# Substitutions in a minibinder against a hydrogenase expression/formation protein

The starting design is a 68-residue minibinder that sets three strands, their adjoining loops and a helix against its target, a hydrogenase expression/formation C-terminal domain-containing protein from Alphaproteobacteria. All structures and binding outcomes here are computed predictions, and none comes from an experiment.

Target sequence: MTADGATPTLYDISTGMAMSLMQEIAERLGILAEGGEPHAIDLLGIPMSKRDRDELEAMLGRGEVEVTLDVAGASRLWETQYSGVWWIRHFGEGERVASERIEIVPVPEILSAHRLDMAAAARRLSDELAQANEPIPQEESAHV

Starting design: GTVELLGVEKKIYINPQGEIRTAYRFDGVYTDDNGKKEYDYIWIEAPNRPPTEEEAKKAFKEYIEERQ

Predicted starting complex, target first:
């Protein structure tokens, strides 16, 4: 009958963490809207009950954008109903959640093409187009 | 489906009410009946003792299955 020390509680009650996070998000979004710096909240390191998690997800909701990135360490991210507030989950090479965060930013940087990657892609595309203008080699089809 | 725990981390933190609490993060993988895997993590608050492996697996399984 005592709650002390006998059995761990399945963590299924609201702790108030979702409301605290929403207040921080609101403050940081206001700063961003006035031209201030982006911000990120590390959810992976914040203890939240299942109910806290459900509450946060419900309060943030879903906006118009959802992205799945199939790169090393796959990522899923979506815009919440609040413009500039994004939920991002990244899986590491070891098949574990490597990070999960809320970003308060106009567009998450992970979605941007890197300049050097774009330059390399441009060279490769130009080379492929040059090859497409060459006659098809007859040796392959008539190799006897 | 089945659950395998991949790791545990204990954290002592201050909750929104200013109280010192202890929570455990369990990383795990759920394998459904088709062999498809889903990786996730959960937090369990256990102020008096660490959760047992069976308690953590049950909580993790319930969490994943409620999300579909």
């Amino acid at each position: 009958m005592t709650a002390d020390g006998a059995t761990p509680t399945l963590y299924d009650i609201s702790t108030g963490m979702a409301m605290s996070l929403m207040q921080e998000i609101a403050e940081r979004l206001g700063i961003l809207a006035e031209g201030g710096e982006p911000h990120a909240i590390d959810l992976l390191g914040i203890p939240m009950s299942k109910r806290d998690r459900d509450e946060l997800e419900a309060m943030l909701g879903r906006g118009e954008v959802e992205v799945t990135l199939d790169v090393a360490g796959a990522s899923r991210l979506w815009e919440t109903q609040y413009s500039g507030v994004w939920w991002i989950r990244h899986f590491g090479e070891g098949e574990r959640v490597a990070s999960e965060r809320i970003e308060i930013v106009p567009v998450p940087e992970i979605l941007s093409a890197h300049r050097l990657d774009m330059a390399a892609a441009a060279r490769r595309l130009s080379d492929e187009l040059a090859q497409a203008n060459e006659p098809i080699p007859q040796e392959e089809s008539a190799h006897v | 489906g089945t659950v395998e725990l991949l790791g545990v981390e204990k954290k002592i933190y201050i909750n929104p009410q200013g109280e010192i609490r202890t929570a455990y993060r369990f990383d795990g993988v759920y394998t459904d009946d088709n062999g498809k895997k889903e990786y996730d993590y959960i937090w369990i608050e256990a102020p008096n003792r660490p959760p047992t492996e069976e308690e953590a697996k049950k909580a993790f399984k319930e969490y994943i299955e409620e999300r579909q």

The binder's Lys11, Tyr13, Ala23 and Trp43 gather around target Pro47, in a loop. Binder Tyr41 lies against target Leu44, Val97 and Glu100, while binder Asn48, Arg49 and Pro51 meet the target's N-terminal stretch. The binder's helix reaches target Lys50.

Each mutant is compared with the parent sequence, the best design up to that point. Substitutions are always in the binder, and target residues are identified as such.

## 1. Pro51Arg

What does Pro51Arg do in the loop before the helix?

Predicted binding is much weaker, and proline stays. Pro51 rests against target Pro8, whereas the mutant cannot be placed reliably. A flexible, charged arginine may sacrifice both the packing between rings and the stiffness of the loop.

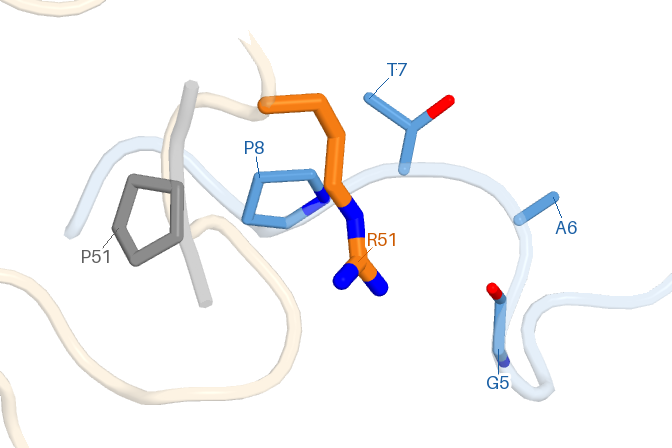
Pro51Arg is overlaid on the parent's pose near target Gly5, Ala6, Thr7 and Pro8, with the old side chain gray, the new one orange and target residues blue. These views use one predicted model apiece and draw its polar contacts as dashes; the text goes by what most predictions agree on, which may be fewer bonds.

## 2. Asn48Gln

How does Asn48Gln, in the same loop, affect binding?

The prediction is essentially unchanged, so the parent sequence stands. Asn48 lies against target Gly5, which the longer glutamine only grazes. That contact seems to contribute little.

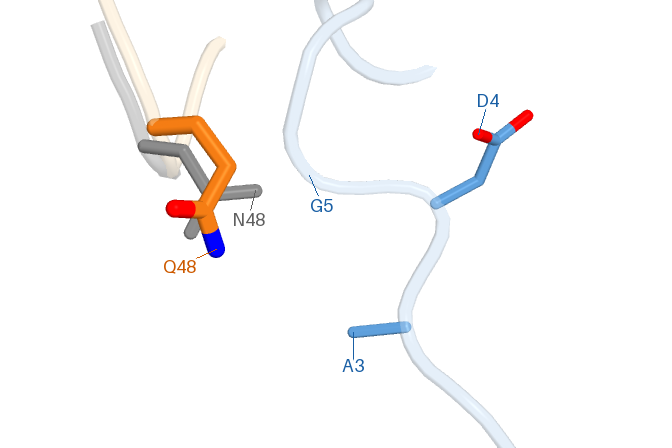
Asn48Gln is shown with target Ala3, Asp4 and Gly5.

## 3. Tyr41Asp

What follows from Tyr41Asp on the third strand?

The mutant is predicted to bind far more weakly and is dropped. Tyrosine fits against target Leu44, Val97 and Glu100 and hydrogen-bonds to target Arg53 and Glu100. Aspartate yields no dependable pose. It is probably too short to cover the nonpolar surface, and its charge may repel target Glu100.

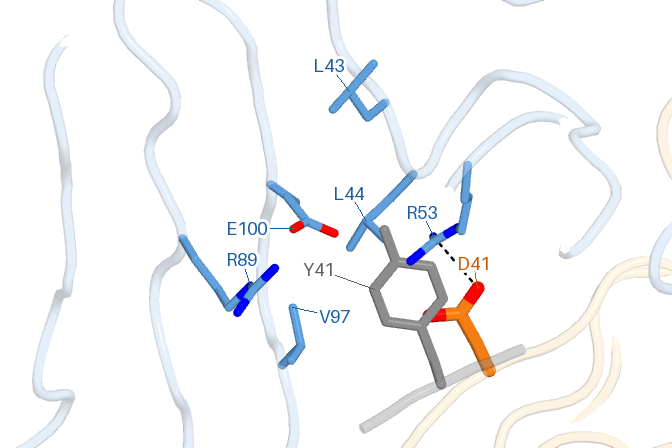
Tyr41Asp appears among target Leu44, Arg53, Arg89, Val97 and Glu100.

## 4. Tyr13Ile

How does the design respond to Tyr13Ile on the first strand?

The predicted effect is negative, and tyrosine remains. Its ring contacts target Pro47, while the mutant's placement is uncertain. Aromatic faces pair well with proline rings, an arrangement that branched isoleucine presumably cannot reproduce.

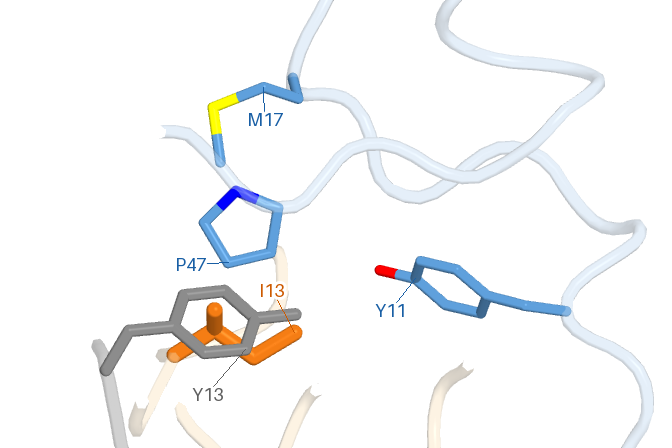
Tyr13Ile is overlaid on the parent's pose beside target Tyr11, Met17 and Pro47.

## 5. Ile44Leu

What happens with Ile44Leu on the third strand?

Predicted binding is stronger, and this mutant becomes the parent sequence. Isoleucine only brushes target Thr9 and Tyr11, but leucine settles against that tyrosine. The two side chains are isomers, so the gain likely comes from shape: branching farther from the backbone may fit this part of the target better.

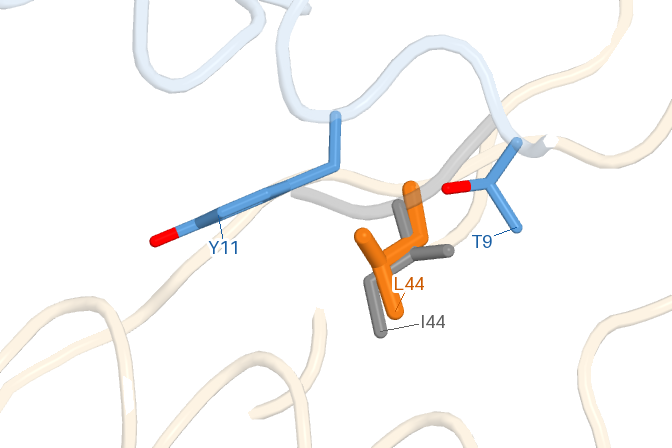
Ile44Leu is shown beside target Thr9 and Tyr11.

## 6. Leu44Met

What does Leu44Met do at the same position?

Predicted binding holds about level, and leucine is retained. Methionine gives up the packing against target Tyr11 and only skims target Pro8 and Leu10, so the contacts do not explain the tie. Perhaps the position suits a long nonpolar side chain with no branch next to the backbone.

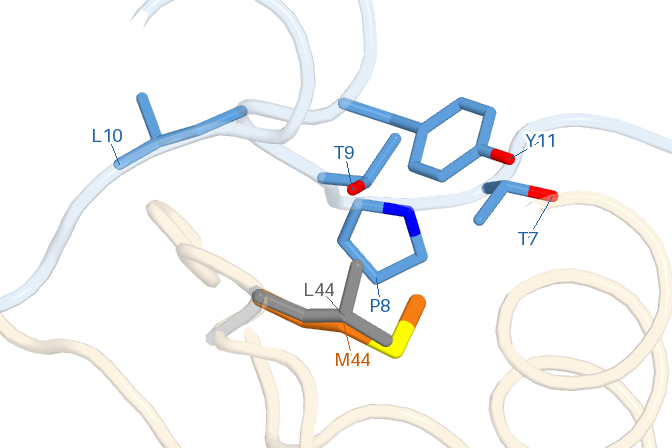
Leu44Met appears alongside the target stretch from Thr7 to Tyr11.

## 7. Ile12Val, Pro16Leu and Ile20Thr

What comes of combining Ile12Val and Ile20Thr, on the first two strands, with Pro16Leu in the loop between them?

The mutant is predicted to bind more tightly, and all three substitutions are carried forward. Leu16 keeps proline's contacts with target Gly16 and Met17 and also reaches target Ser20, in a helix. Positions 12 and 20 have no lasting target contact before or after.

Hydrogen bonds disappear from binder Gln17 and Arg25 to the target backbone, and from binder Tyr41 to target Arg53. Leucine's wider packing may outweigh these losses, but its share cannot be separated from those of its companions.

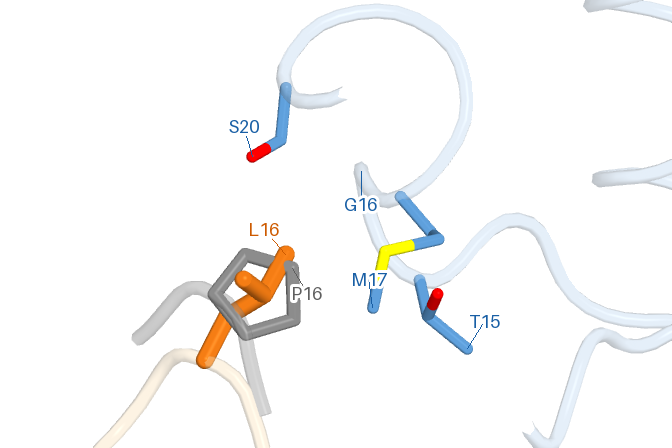
Pro16Leu is shown with target Thr15, Gly16, Met17 and Ser20.

## 8. Trp43Phe, Glu45Lys and Lys61Glu

How do Trp43Phe on the third strand, Glu45Lys in the following loop and Lys61Glu on the helix act together?

Their predicted effect is strongly negative, and none is kept. Trp43 covers target Gly45, Ile46 and Pro47 and hydrogen-bonds to the backbone of target Leu44 and Ile46. Phenylalanine, smaller and without a ring NH, touches target Leu44 and Pro47 without those bonds.

Glu45 pairs its backbone with that of target Thr9, whereas Lys45 bonds to the backbone of target Pro47. Position 61 stays out of contact, and binder Lys11 loses its bond to target Gly45. A loosened hold on the target's Pro47 loop is a plausible cause, though no substitution is isolated.

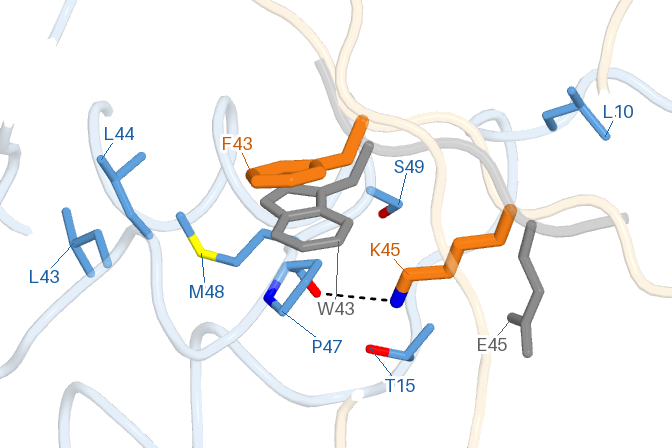
Trp43Phe and Glu45Lys appear with target Leu10, Leu44, Pro47 and Met48.

## 9. Thr22Val, Leu44Ile and Glu45Asp

What results from the strand substitutions Thr22Val and Leu44Ile, joined by Glu45Asp in the loop?

Predicted binding is far weaker, leaving the parent sequence in place. Ile44 loses leucine's packing against target Pro8 and Tyr11. Asp45 still touches target Leu10 but lacks the backbone pairing with target Thr9, and position 22 makes no persistent contact either way. The loss fits the preference for leucine in mutant 5, although the other changes may add to it.

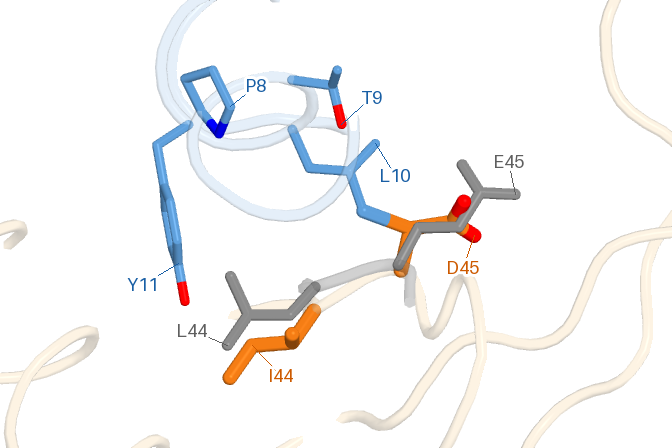
Glu45Asp and Leu44Ile are shown along target Pro8, Thr9, Leu10 and Tyr11.

## 10. Pro47Ala

What is the effect of Pro47Ala in the binder's loop after the third strand?

The predicted effect is roughly neutral, and alanine is not adopted. The binder's proline leans on target Thr9, while alanine makes no regular contact. Neither this packing nor the ring's rigidity appears essential.

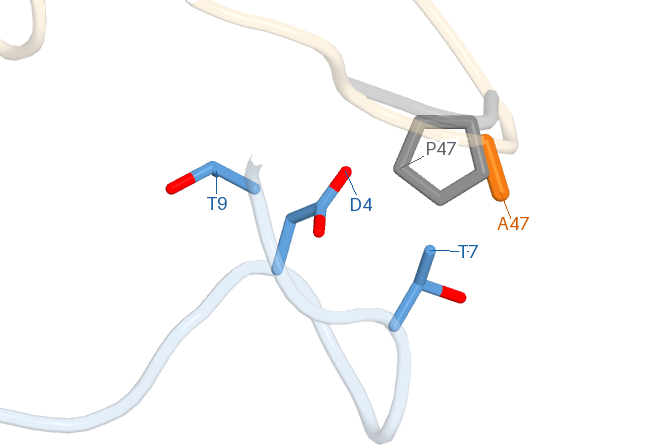
Binder Pro47Ala appears near target Asp4, Thr7 and Thr9.

## 11. Leu44Ile, Glu62Ser and Glu66Gln

How does Leu44Ile fare alongside the helix substitutions Glu62Ser and Glu66Gln?

This mutant is predicted to bind more weakly and is set aside. Ile44 trades packing against target Pro8 and Tyr11 for a glancing touch on target Leu10. The shorter Ser62 loses glutamate's hydrogen bond to target Tyr11. Neutral Gln66 still meets target Lys50, with a hydrogen bond replacing the salt bridge. Any of these could contribute.

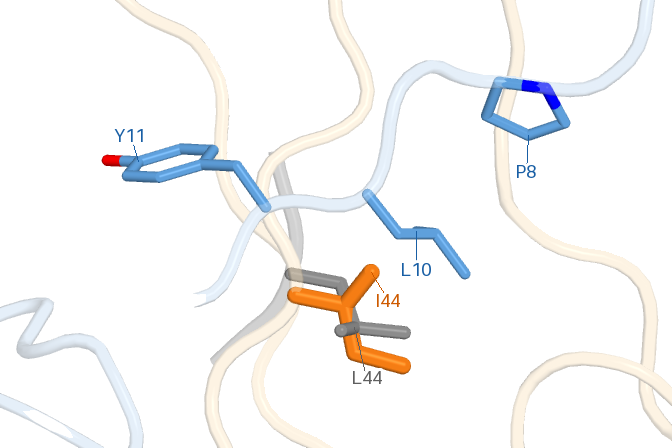
Leu44Ile is shown with target Pro8, Leu10 and Tyr11.

## 12. Arg25Gln

What does Arg25Gln do on the second strand?

It makes predicted binding much weaker, so arginine stays. Arg25 lies against target Leu44, and no trustworthy pose emerges with glutamine. Arginine forms no salt bridge with the target here, which suggests that its length and packing surface matter, though a role for its charge is not excluded.

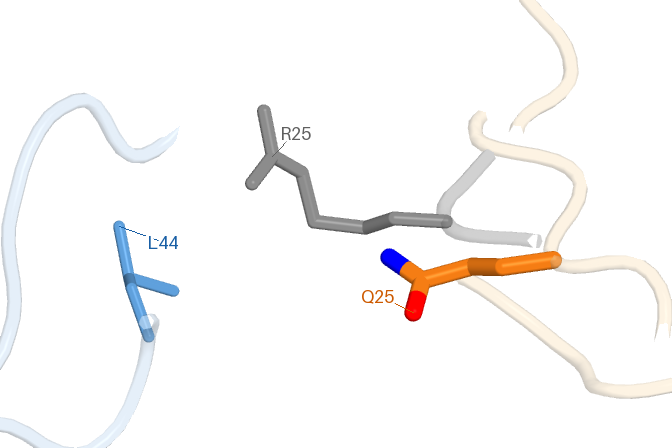
Arg25Gln appears beside target Leu44.

## 13. Gly28Leu

What does Gly28Leu do farther along that strand?

The predicted effect is positive, and Leu28 joins the parent sequence. Neither glycine nor leucine keeps in contact with the target, so the contacts offer no explanation. Glycine is flexible and generally a poor strand former, and replacing it may steady the binder's sheet.

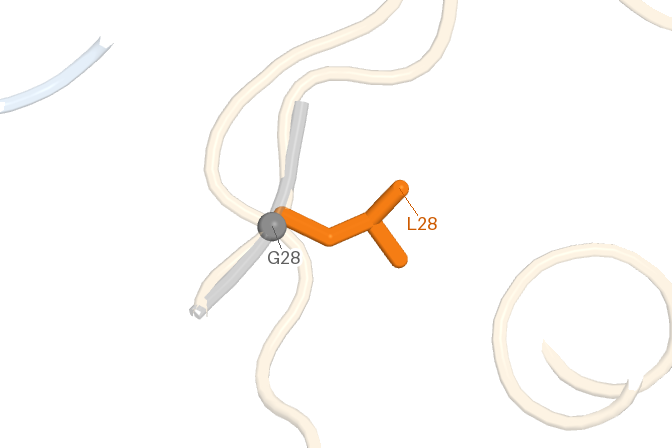
Gly28Leu is shown with no target residue near enough to draw.

## 14. Glu45Leu

How does the loop substitution Glu45Leu affect binding?

The mutant is predicted to bind about as tightly as the parent sequence, which is retained. Glutamate's backbone bond to target Thr9 and packing against target Leu10 give way to leucine's contacts with target Pro47, Met48 and Ser49. Interactions around target Arg53 also rearrange, and binder Asp40 loses its salt bridge there. The new packing may offset what is lost.

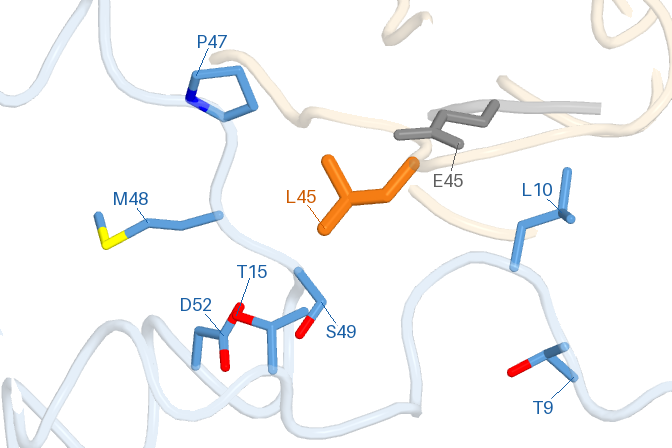
Glu45Leu appears with target Thr9, Leu10, Pro47, Met48 and Ser49.

## 15. Asp27Leu, Ala59Glu and Glu66Ala

What happens when Asp27Leu on the second strand accompanies Ala59Glu and Glu66Ala on the helix?

The predicted effect is large and negative, and all three are discarded. Leu27 packs against target Arg96, which aspartate hardly reaches in the parent sequence. Glu59 still touches target Tyr11 and gains a salt bridge to target Lys50, but alanine's backbone hydrogen bond to that tyrosine is gone.

Ala66 cannot keep glutamate's bridge to target Lys50, and binder Tyr41 loses contact with target Val97. The new contacts apparently fail to replace the old, but which substitution costs most is unresolved.

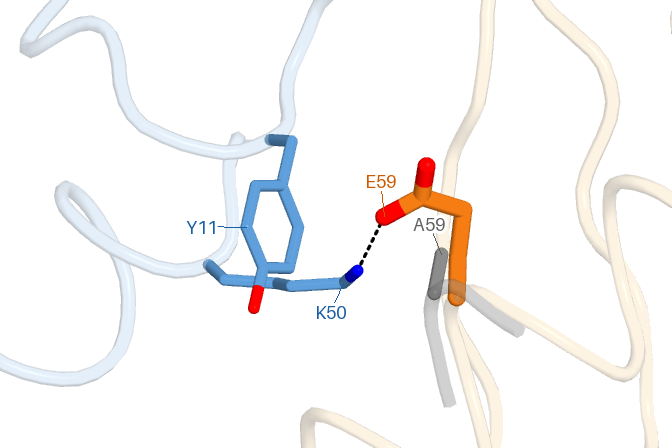
Ala59Glu is shown with target Tyr11 and Lys50.

## 16. Glu45Asp

What does Glu45Asp do by itself?

Predicted binding barely changes, and glutamate remains. In place of the backbone pairing with target Thr9, aspartate packs against and hydrogen-bonds to target Thr9 and Leu10. It is therefore unlikely to explain mutant 9 alone, although the parent sequence has since gained Leu28.

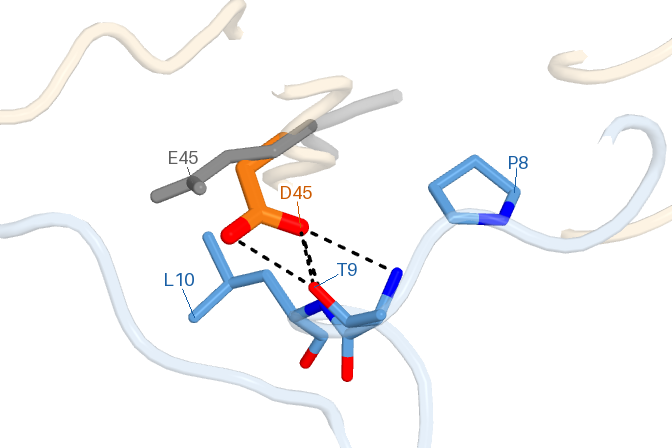
Glu45Asp appears beside target Pro8, Thr9 and Leu10.

## 17. Leu44Ala, Glu45Asp and Ala46Leu

What follows from Leu44Ala, Glu45Asp and Ala46Leu, where the third strand runs into the loop?

Predicted binding is weaker, so the parent sequence stands. Ala44 touches target Tyr11 but no longer reaches target Pro8. Asp45 shifts the backbone pairing from target Thr9 to Leu10, and Leu46 rests more fully than alanine on target Thr9. Farther away, binder Leu16, Ala59 and Glu66 lose interactions. Since Glu45Asp alone is neutral, suspicion falls on the other substitutions or on the combination.

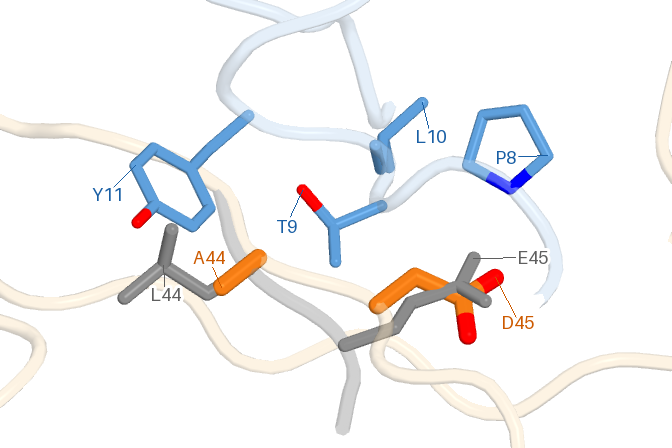
Glu45Asp and Leu44Ala are shown along target Pro8 through Tyr11.

## 18. Tyr39Val

How does the design respond to Tyr39Val on the third strand?

The predicted effect is negligible, and tyrosine is kept. Valine preserves the packing against target Phe91, Glu95 and Arg96 but lacks tyrosine's hydrogen bond to that glutamate. A smaller nonpolar side chain seems sufficient.

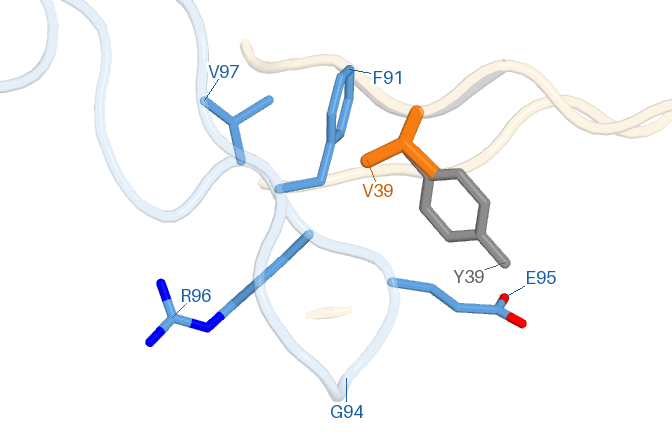
Tyr39Val appears among target Phe91, Glu95, Arg96 and Val97.

## 19. Leu16Arg, Ala23Glu and Asp40Asn

What comes of Leu16Arg in the loop between the first two strands, with Ala23Glu and Asp40Asn in the sheet?

The mutant is predicted to bind much more weakly and is not kept. In the parent sequence, Leu16 covers target Gly16, Met17 and Ser20, Ala23 meets target Pro47, and Asp40 forms salt bridges with target Arg53 and Arg89. The mutant has no reliable pose. Adding charge at packing sites and removing it opposite the arginines could each do harm.

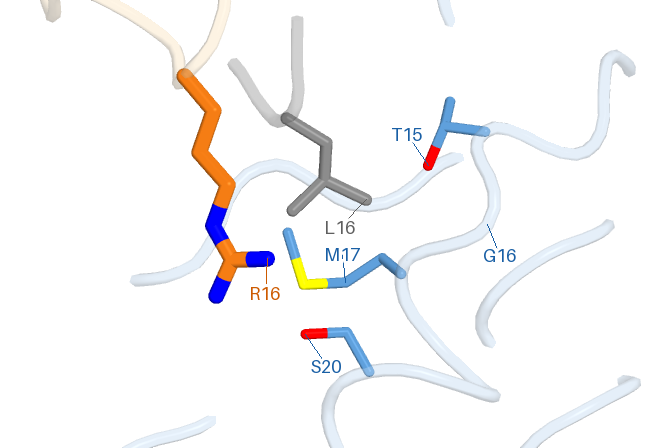
Leu16Arg is overlaid on the parent's pose near target Thr15, Gly16, Met17 and Ser20.

## What the target wants from a binder

The best design is mutant 13, which carries Ile12Val, Pro16Leu, Ile20Thr, Gly28Leu and Ile44Leu. Its predicted binding is far stronger than the starting design's, and its interface is modelled with confidence.

Final design: GTVELLGVEKKVYINLQGETRTAYRFDLVYTDDNGKKEYDYIWLEAPNRPPTEEEAKKAFKEYIEERQ

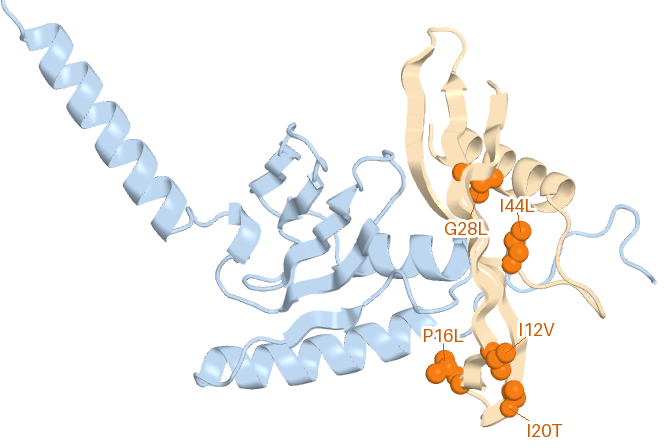
The final complex shows the target in pale blue and the binder in pale orange, with side chains that differ from the start as orange spheres.

The predictions favor a binder that surrounds the target loop from Leu44 to Pro47, using aromatic Tyr13, long Arg25 and Tyr41, which combines packing with hydrogen bonding. Binder Lys11 and Trp43 bond to that loop's backbone, and small Ala23 fits against it. Beside target Pro8 and Tyr11, binder position 44 favors leucine, with methionine about equal. Leucine is also preferred to glycine at binder position 28, away from the interface.

Evidence from combined substitutions, which is less certain, favors nonpolar Leu16, the indole of Trp43, small Ala59, Glu62 beside target Tyr11, and acidic Asp40 and Glu66 facing target Arg53, Arg89 and Lys50. Binder positions 39, 45, 47 and 48 tolerate the single substitutions tried.

The predictions argue against aspartate at binder position 41, isoleucine at 13 or 44, glutamine at 25 and arginine at 51, and more tentatively against new charges at the packing positions 16, 23 and 59.